# A three-helix minibinder against a Butyricimonas sigma-70 factor

One tyrosine on the target, an RNA polymerase sigma-70 factor from Butyricimonas, touches every helix of the starting 64-residue minibinder. Around it lies a largely helical surface of hydrophobic patches edged with charges. None of these binders has been made or assayed, so structures and binding effects alike are computational predictions.

Target: MDKSFNKRTSERIDFKRLFDLYYPRLILFAGKYLRDLNDVEDCVLESFSSLWENRKKIENPESVKSYLYSSVRNRCLNMLRHNQLRRIVDIENGMDIMDDTSVELSIIDSELHAMLLQAIRKLPEDARLVLELNTFERLKLHEIAQKMDISLNQVKALKTKALRELKKELGSKFLIISIIIKLL

Starting binder: MIERLLNELKAAFRRIRRKYSRDPGSTEFDAREMLRLLANPDFREELRRQAYAFFDALEELDRQ

Structure prediction before any mutation:
Amino acid sequence: MDKSFNKRTSERIDFKRLFDLYYPRLILFAGKYLRDLNDVEDCVLESFSSLWENRKKIENPESVKSYLYSSVRNRCLNMLRHNQLRRIVDIENGMDIMDDTSVELSIIDSELHAMLLQAIRKLPEDARLVLELNTFERLKLHEIAQKMDISLNQVKALKTKALRELKKELGSKFLIISIIIKLL
Amino acid sequence: MIERLLNELKAAFRRIRRKYSRDPGSTEFDAREMLRLLANPDFREELRRQAYAFFDALEELDRQ
């Protein structure tokens, strides 16, 4: 039997690939439930560990995404109940906890942010740096020029290049992502 | 034993995040700061290295 044929029919879950793909998505998703950064990280890492322990029960590889999001969500909800010692009525009625529409919007938002991160990784280094300093560090363009020891016009050109490349990479999603992240 | 490996991974992730954070003393989640960290390739590589070692250790434990 051909080794490459056996490998292609393997049902093994590739945890390294899953981590690379889903860790950013799940962190951003958990962050919509929890305020404590350590708790956010813990819930996500625990979900990967739980997936590994239950890996033999996963009959359909396409179920892995749903498993991870559900596991993170359930862990976040359990942690909210434990940490707050709040009334059960507040938990059951809490908008930030359990509306099906809110969960779906949170997943979509996490997926859009992850797409942005992937597109940013493809940018040329100087353009990526200008975009990150302006968007995430909130530096004004003249401050970026000073920091990078280049002209203001060069910074403007690099930002335009970064936005053009992001638009090319993200296509129709560029506009909605730009509004959510305030890239413009 | 899995729990011990998981706790070591959690500790490593906290250490790496604090290394790259603008305010290492803050424990409050901020989506914009998290996006900045996740966009940093050195941060991602350090996290990846720890996660990969964790999964390798889990596979080794399973083979015992």
């Amino acid at each position: 039997m051909d080794k490459s044929f056996n490998k292609r029919t393997s049902e093994r879950i590739d945890f390294k690939r899953l981590f690379d793909l889903y860790y950013p998505r799940l962190i951003l998703f958990a962050g919509k439930y929890l305020r404590d950064l350590n708790d956010v990280e813990d819930c996500v890492l625990e979900s990967f560990s739980s997936l590994w322990e239950n890996r033999k029960k996963i009959e359909n590889p396409e179920s892995v995404k749903s498993y991870l999001y559900s596991s993170v969500r359930n862990r976040c909800l359990n942690m909210l109940r434990h940490n707050q010692l709040r009334r059960i009525v507040d938990i059951e009625n809490g908008m930030d906890i359990m509306d099906d529409t809110s969960v779906e919007l949170s997943i979509i938002d996490s997926e859009l942010h992850a797409m942005l991160l992937q597109a940013i990784r493809k940018l040329p280094e100087d353009a990526r740096l200008v975009l990150e300093l302006n968007t995430f560090e909130r530096l004004k363009l003249h401050e970026i020029a000073q920091k990078m020891d280049i002209s203001l016009n060069q910074v403007k050109a690099l930002k335009t290049k970064a936005l053009r490349e992001l638009k090319k990479e993200l296509g129709s999603k560029f506009l909605i992502i730009s509004i959510i992240i305030k890239l413009l | 034993m899995i729990e011990r490996l998981l706790n070591e991974l959690k500790a490593a992730f906290r250490r790496i995040r604090r290394k790259y954070s603008r305010d290492p003393g803050s424990t409050e989640f901020d989506a914009r700061e998290m996006l900045r960290l996740l966009a940093n390739p050195d941060f991602r590589e350090e996290l990846r290295r720890q996660a990969y070692a964790f999964f390798d250790a889990l596979e080794e434990l399973d083979r015992q």

Each design alters the binder and is compared with the incumbent, the best design up to that point.

## Helix 2 and the acidic face opposite helix 1

The first design changes alanine 31 to glutamate in helix 2, where the alanine only grazes the target's Leu28. Predicted affinity is about the same, and the change is not kept. Glu31 forms a salt bridge with the target's Lys32 but also approaches its Asp109, so attraction and repulsion may cancel.

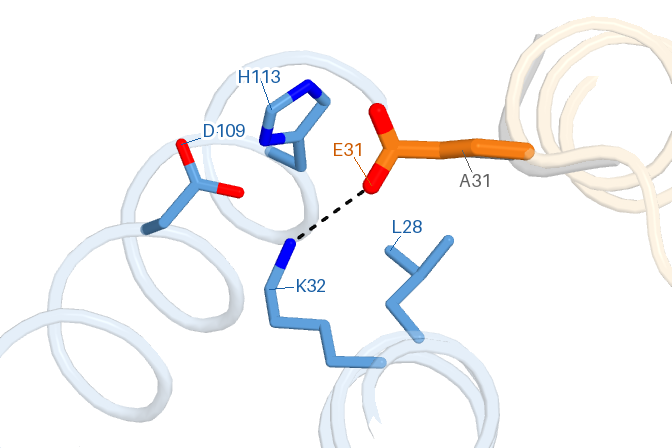
Alanine 31 to glutamate, with the old side chain gray, the new one orange, and the target's Leu28, Lys32, Asp109 and His113 blue. Here and below, any dashes link polar atoms that lie close in one sampled model; the discussion ignores those that don't recur across predictions.

In helix 1, the next change is arginine 14 to histidine. The arginine packs against and hydrogen-bonds to the target's Asn38 and makes a salt bridge with its Asp42. This design is predicted to bind about as tightly, so the incumbent stays. Histidine lies against the target's Asn38 and Glu41 and hydrogen-bonds to Asp42, which probably makes up for the lost ion pair.

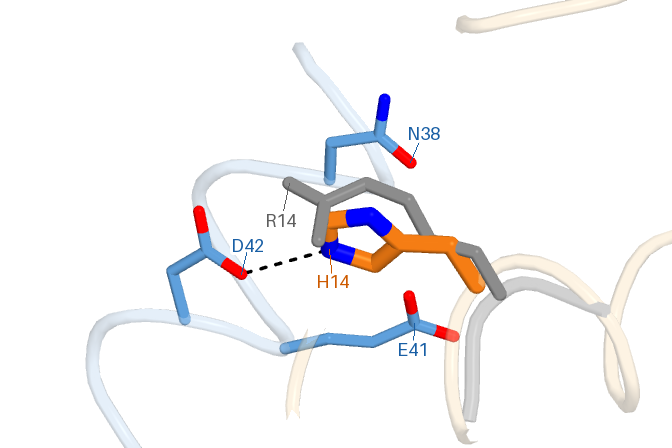
Arginine 14 to histidine, beside the target's Asn38, Glu41 and Asp42.

A turn further along comes arginine 17 to valine. This arginine rests on the target's Leu37, hydrogen-bonds to Asn38 and pairs with Glu41. The change is expected neither to help nor to hurt, and is dropped. Valine keeps only the Leu37 contact, suggesting that the polar bonds add little net stability, as is common where water competes for them.

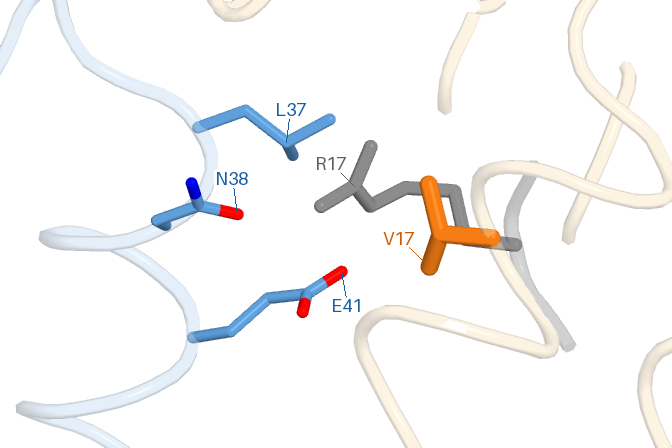
Arginine 17 to valine, with the target's Leu37, Asn38 and Glu41.

## The loop after helix 1 and the flanking helices

Phenylalanine 29 to tyrosine alters a loop residue that lies on the target's Gly31, Leu37 and Val40 and makes a main-chain hydrogen bond with its Arg35. Predicted binding holds level, leaving the incumbent in place. Tyrosine preserves all of this and also packs against Arg35, so the hydroxyl seems to be accommodated without benefit.

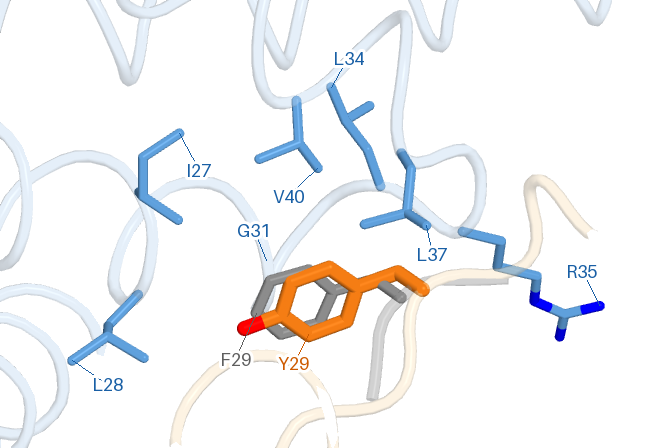
Phenylalanine 29 to tyrosine, among target residues including Gly31, Arg35, Leu37 and Val40.

The next design combines isoleucine 2 to arginine with threonine 27 to histidine. The isoleucine packs on the target's Trp52 and Glu53, while the threonine bonds backbone to backbone with its Leu37. Together they leave predicted affinity essentially unchanged, and neither is kept. Arg2 hardly reaches the isoleucine's partners, and His27 retains the backbone bond. That bond needs no particular side chain, and the packing at the binder's tip may be dispensable.

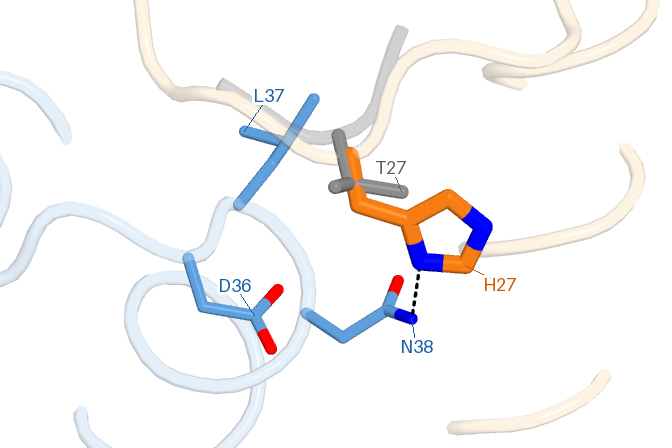
Threonine 27 to histidine, near the target's Asp36, Leu37 and Asn38.

Another pair follows, phenylalanine 29 to asparagine and tyrosine 52 to arginine. The phenylalanine covers the target's Gly31, Leu37 and Val40; the tyrosine, in helix 3, packs against its Lys16 and Asp20 and hydrogen-bonds to the latter. The result is neither a better nor a poorer predicted binder, and is set aside. Asn29 keeps the main-chain bond to the target's Arg35 and adds hydrogen bonds to the backbone of its Gly31 and Leu34. Arg52 pairs with Asp20 but sits near the positive Lys16. Polar contacts may be replacing aromatic packing, though the two effects cannot be separated.

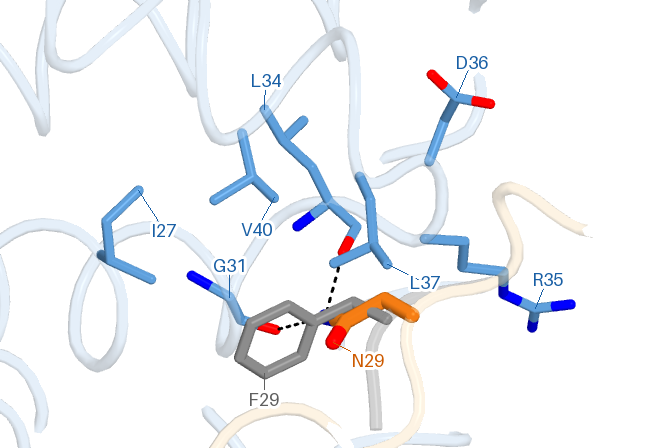
Phenylalanine 29 to asparagine, with target residues including Gly31, Leu34, Arg35 and Leu37.

Tyrosine 52 to glutamate, on its own, replaces the same ring over the target's Lys16 and Asp20. Predicted affinity stays much as it was, and the tyrosine remains. Glu52 packs on Lys16 and loses the hydrogen bond to Asp20, which now forms a salt bridge with the binder's Arg44. With oppositely charged target residues side by side, this spot may have little preference for either sign.

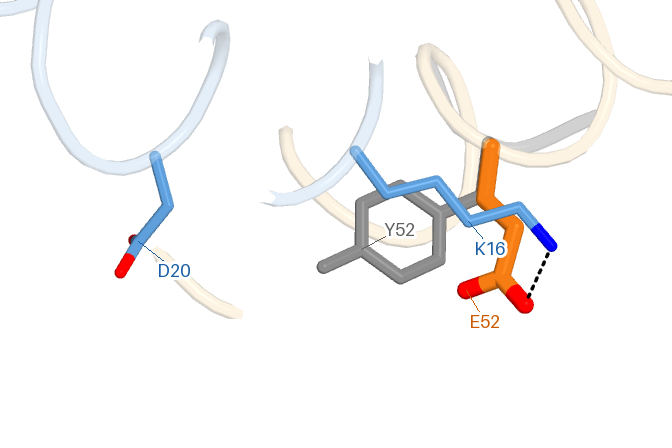
Tyrosine 52 to glutamate, opposite the target's Lys16 and Asp20.

## Around the target's Phe136

Back in the loop, the change is arginine 22 to tyrosine. The arginine hydrogen-bonds to the backbone of the target's Phe136 and both packs and forms a salt bridge with Glu137. This design is predicted to bind more tightly and becomes the incumbent. Tyr22 packs on Glu137 and hydrogen-bonds to it, giving up the other links. The contacts alone do not explain the gain; perhaps a stiffer side chain costs less to hold in place.

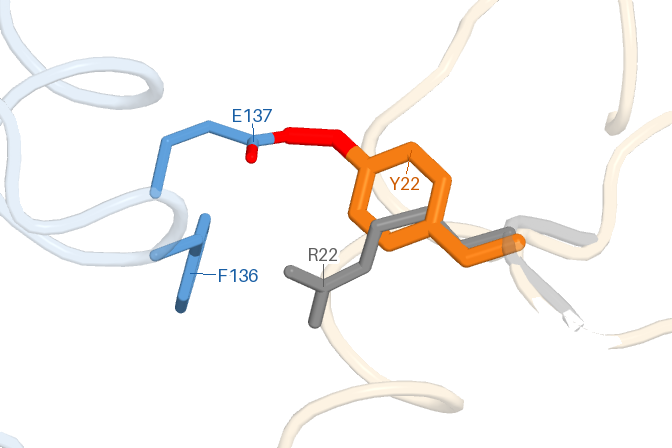
Arginine 22 to tyrosine, beside the target's Phe136 and Glu137.

With Tyr22 carried forward, the next design makes leucine 35 to serine and arginine 44 to phenylalanine. The leucine, in helix 2, contacts the target's Leu28, His113, Leu117 and Phe136. The arginine, in helix 3, hydrogen-bonds to the backbone of the target's Asp20 and lies close to its Arg121. The pair is predicted to strengthen binding, and both changes enter the incumbent.

Ser35 hydrogen-bonds to His113 while still touching Leu117 and Phe136, and Phe44 packs on the target's Phe19, Asp20, Pro24 and Arg121. The binder's Arg36 gains a salt bridge to the target's Glu132, and its Leu38 a backbone hydrogen bond to Arg121, although its Phe55 loses some packing. Plausibly the ring replaces charge repulsion with packing while the serine lets helix 2 settle closer, but neither change is tried alone.

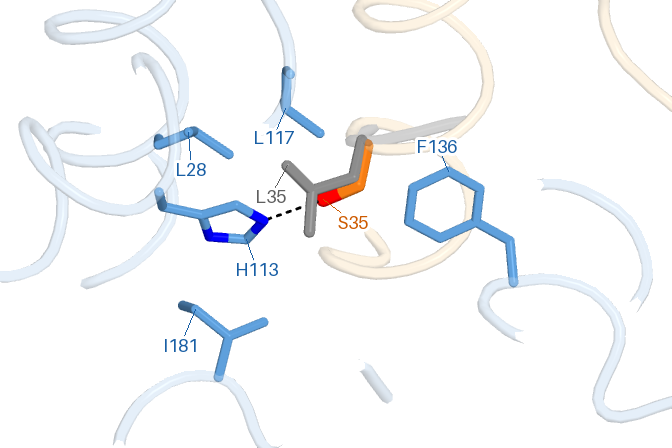
Leucine 35 to serine, among target residues including Leu28, His113, Leu117 and Phe136.

## The backbone link to the target's Leu37

Threonine 27 to serine trims the loop residue whose main chain bonds to the target's Leu37. No real shift in affinity is predicted, and the threonine stays. Serine keeps that bond and adds one to the target's Asp36, perhaps too exposed to count for much.

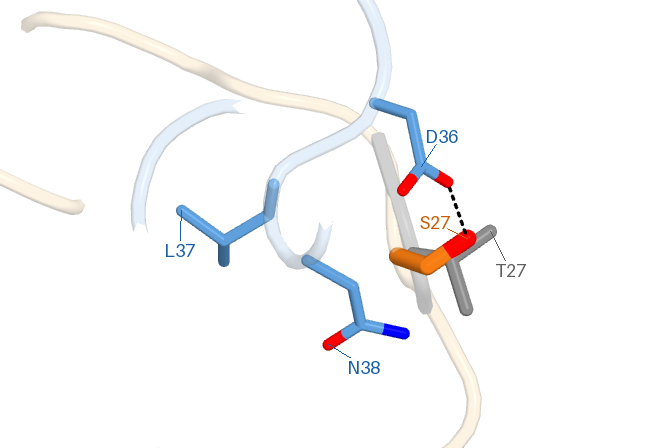
Threonine 27 to serine, with the target's Asp36, Leu37 and Asn38.

Threonine 27 to tyrosine puts a large ring at the same backbone link. It is an equally good predicted binder and does not displace the incumbent. Tyr27 makes only the main-chain bond to the target's Leu37. Taken with histidine and serine, this suggests that the backbone does the work here.

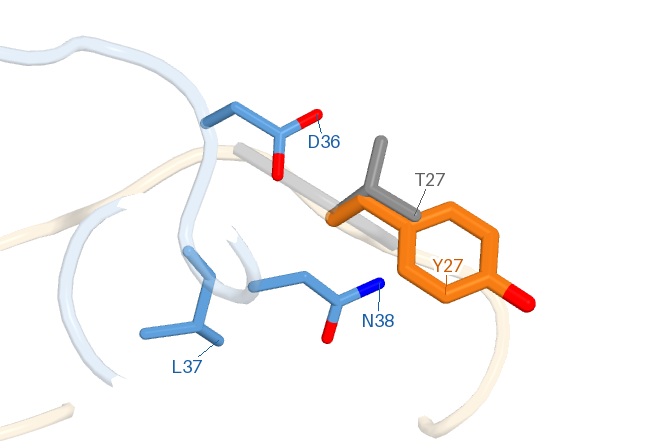
Threonine 27 to tyrosine, next to the target's Asp36, Leu37 and Asn38.

## Along helix 2

Serine 35 to phenylalanine comes together with alanine 39 to leucine. The serine hydrogen-bonds to the target's His113 and touches Leu117 and Phe136; the alanine sits against Leu117, Ile120 and Phe136. Predicted affinity is far lower, and both changes are discarded. Phe35 spreads over the target's His113, Leu116, Leu117, Ile120 and Phe136 without the hydrogen bond, and Leu39 meets Leu117, Ile120 and Glu132. The binder's Arg36 loses its hold on Glu132 and Phe136. The added bulk probably props helix 2 away from its seat, though either change could be mainly responsible.

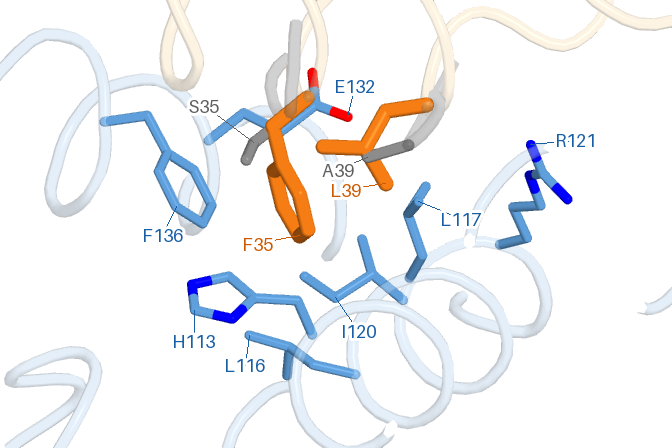
Serine 35 to phenylalanine and alanine 39 to leucine, against target residues including His113, Leu117, Ile120, Glu132 and Phe136.

Just past the helix, asparagine 40 to lysine replaces a residue that only brushes the target's Arg121 and Arg128. The change is expected to make little difference and is not adopted. Lys40 forms a salt bridge with the target's Glu132 but comes near Arg128, and the binder's Arg36 loses its pairing with Glu137. The electrostatic gains and losses likely balance.

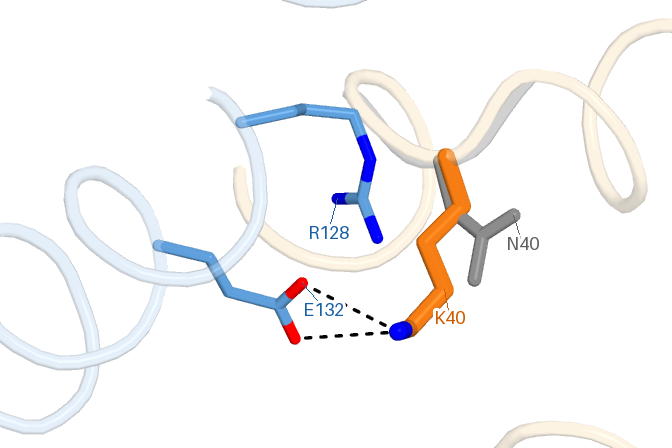
Asparagine 40 to lysine, near the target's Arg128 and Glu132.

Methionine 34 to serine shortens a side chain that packs on the target's Ile27. Binding is predicted to be much the same, so the methionine is retained. Ser34 just skims the target's Leu37, but the binder's Leu38 now contacts Ile27, which may compensate.

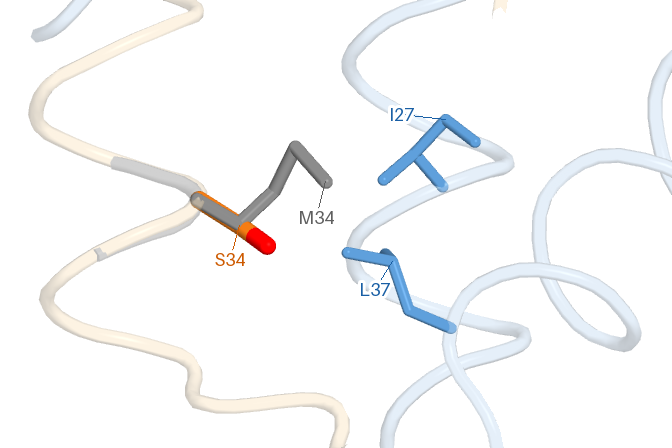
Methionine 34 to serine, with the target's Ile27 and Leu37.

## Around the target's Phe19 and Tyr23

This design pairs phenylalanine 13 to leucine with tyrosine 52 to leucine. The phenylalanine packs on the target's Phe19, Tyr23 and Leu45, and the tyrosine on its Lys16 and Asp20, with a hydrogen bond to the aspartate. Predicted affinity is comparable, and the incumbent stands. Leu13 still touches Tyr23 and Leu45, while Leu52 keeps only Lys16. Leucine apparently preserves enough hydrophobic cover, even though positions 13 and 44 both lose contact with the target's Phe19.

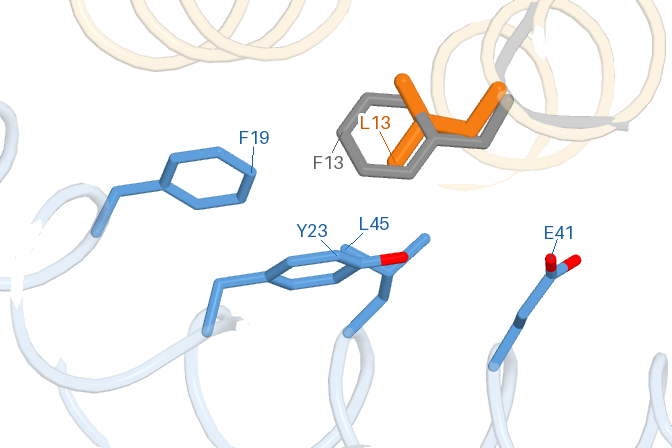
Phenylalanine 13 to leucine, among the target's Phe19, Tyr23, Glu41 and Leu45.

Leucine 47 to isoleucine reshapes a helix 3 residue resting on the target's Tyr23. The change is predicted neither to strengthen nor to weaken binding, and is left out. Ile47 touches the target's Phe19 as well as Tyr23, but the binder's Phe44 loses Phe19, so the packing seems merely redistributed.

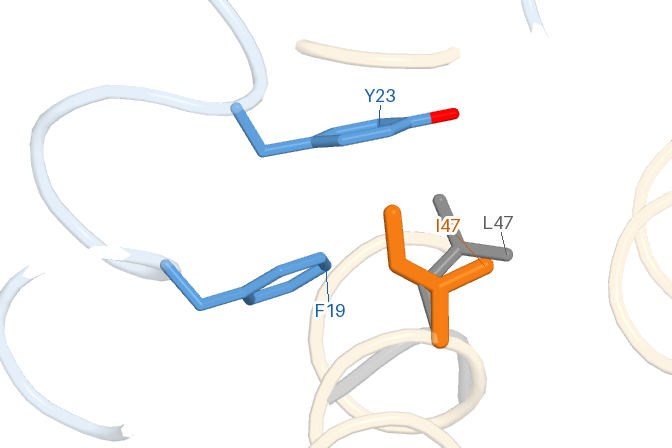
Leucine 47 to isoleucine, against the target's Phe19 and Tyr23.

## The whole interface

The best design carries arginine 22 to tyrosine, leucine 35 to serine and arginine 44 to phenylalanine. It is a far better predicted binder than the starting design, and its interface is modelled with confidence.

Final binder: MIERLLNELKAAFRRIRRKYSYDPGSTEFDAREMSRLLANPDFFEELRRQAYAFFDALEELDRQ

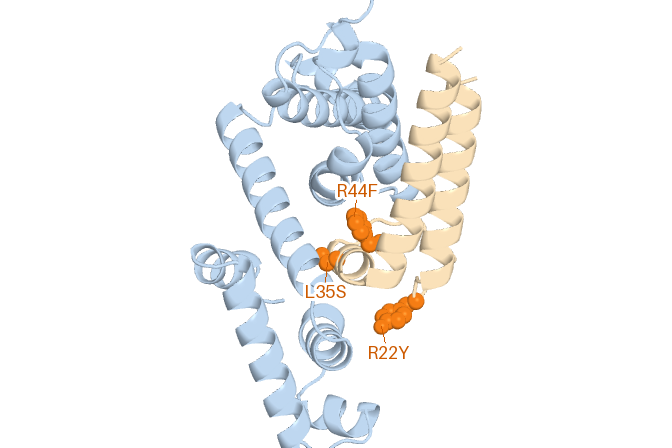
The final complex, with the target pale blue, the binder pale orange and the side chains that differ from the start as orange spheres.

The predictions favor hydrophobic cover over the target's Phe19, Tyr23, Pro24 and Leu45, supplied by binder positions 6, 9, 13, 38, 44 and 47. Leucine can serve at 13 and isoleucine at 47, while 6, 9 and 38 are never varied. At 22, they favor tyrosine over arginine against the target's Glu137. They also favor phenylalanine at 44 together with serine at 35, an arrangement that keeps alanine at 39 and lets the binder's Arg36 reach the target's Glu132.

The binder's loop holds the target's Leu37 and Arg35 through the main chain at positions 27 and 29, where varied side chains are tolerated. New salt bridges near a like charge, as at 31, 40 and 52, bring no predicted gain. Above all, the predictions argue against putting bulky side chains at both 35 and 39, where helix 2 lies close against the target's Leu117 and Phe136.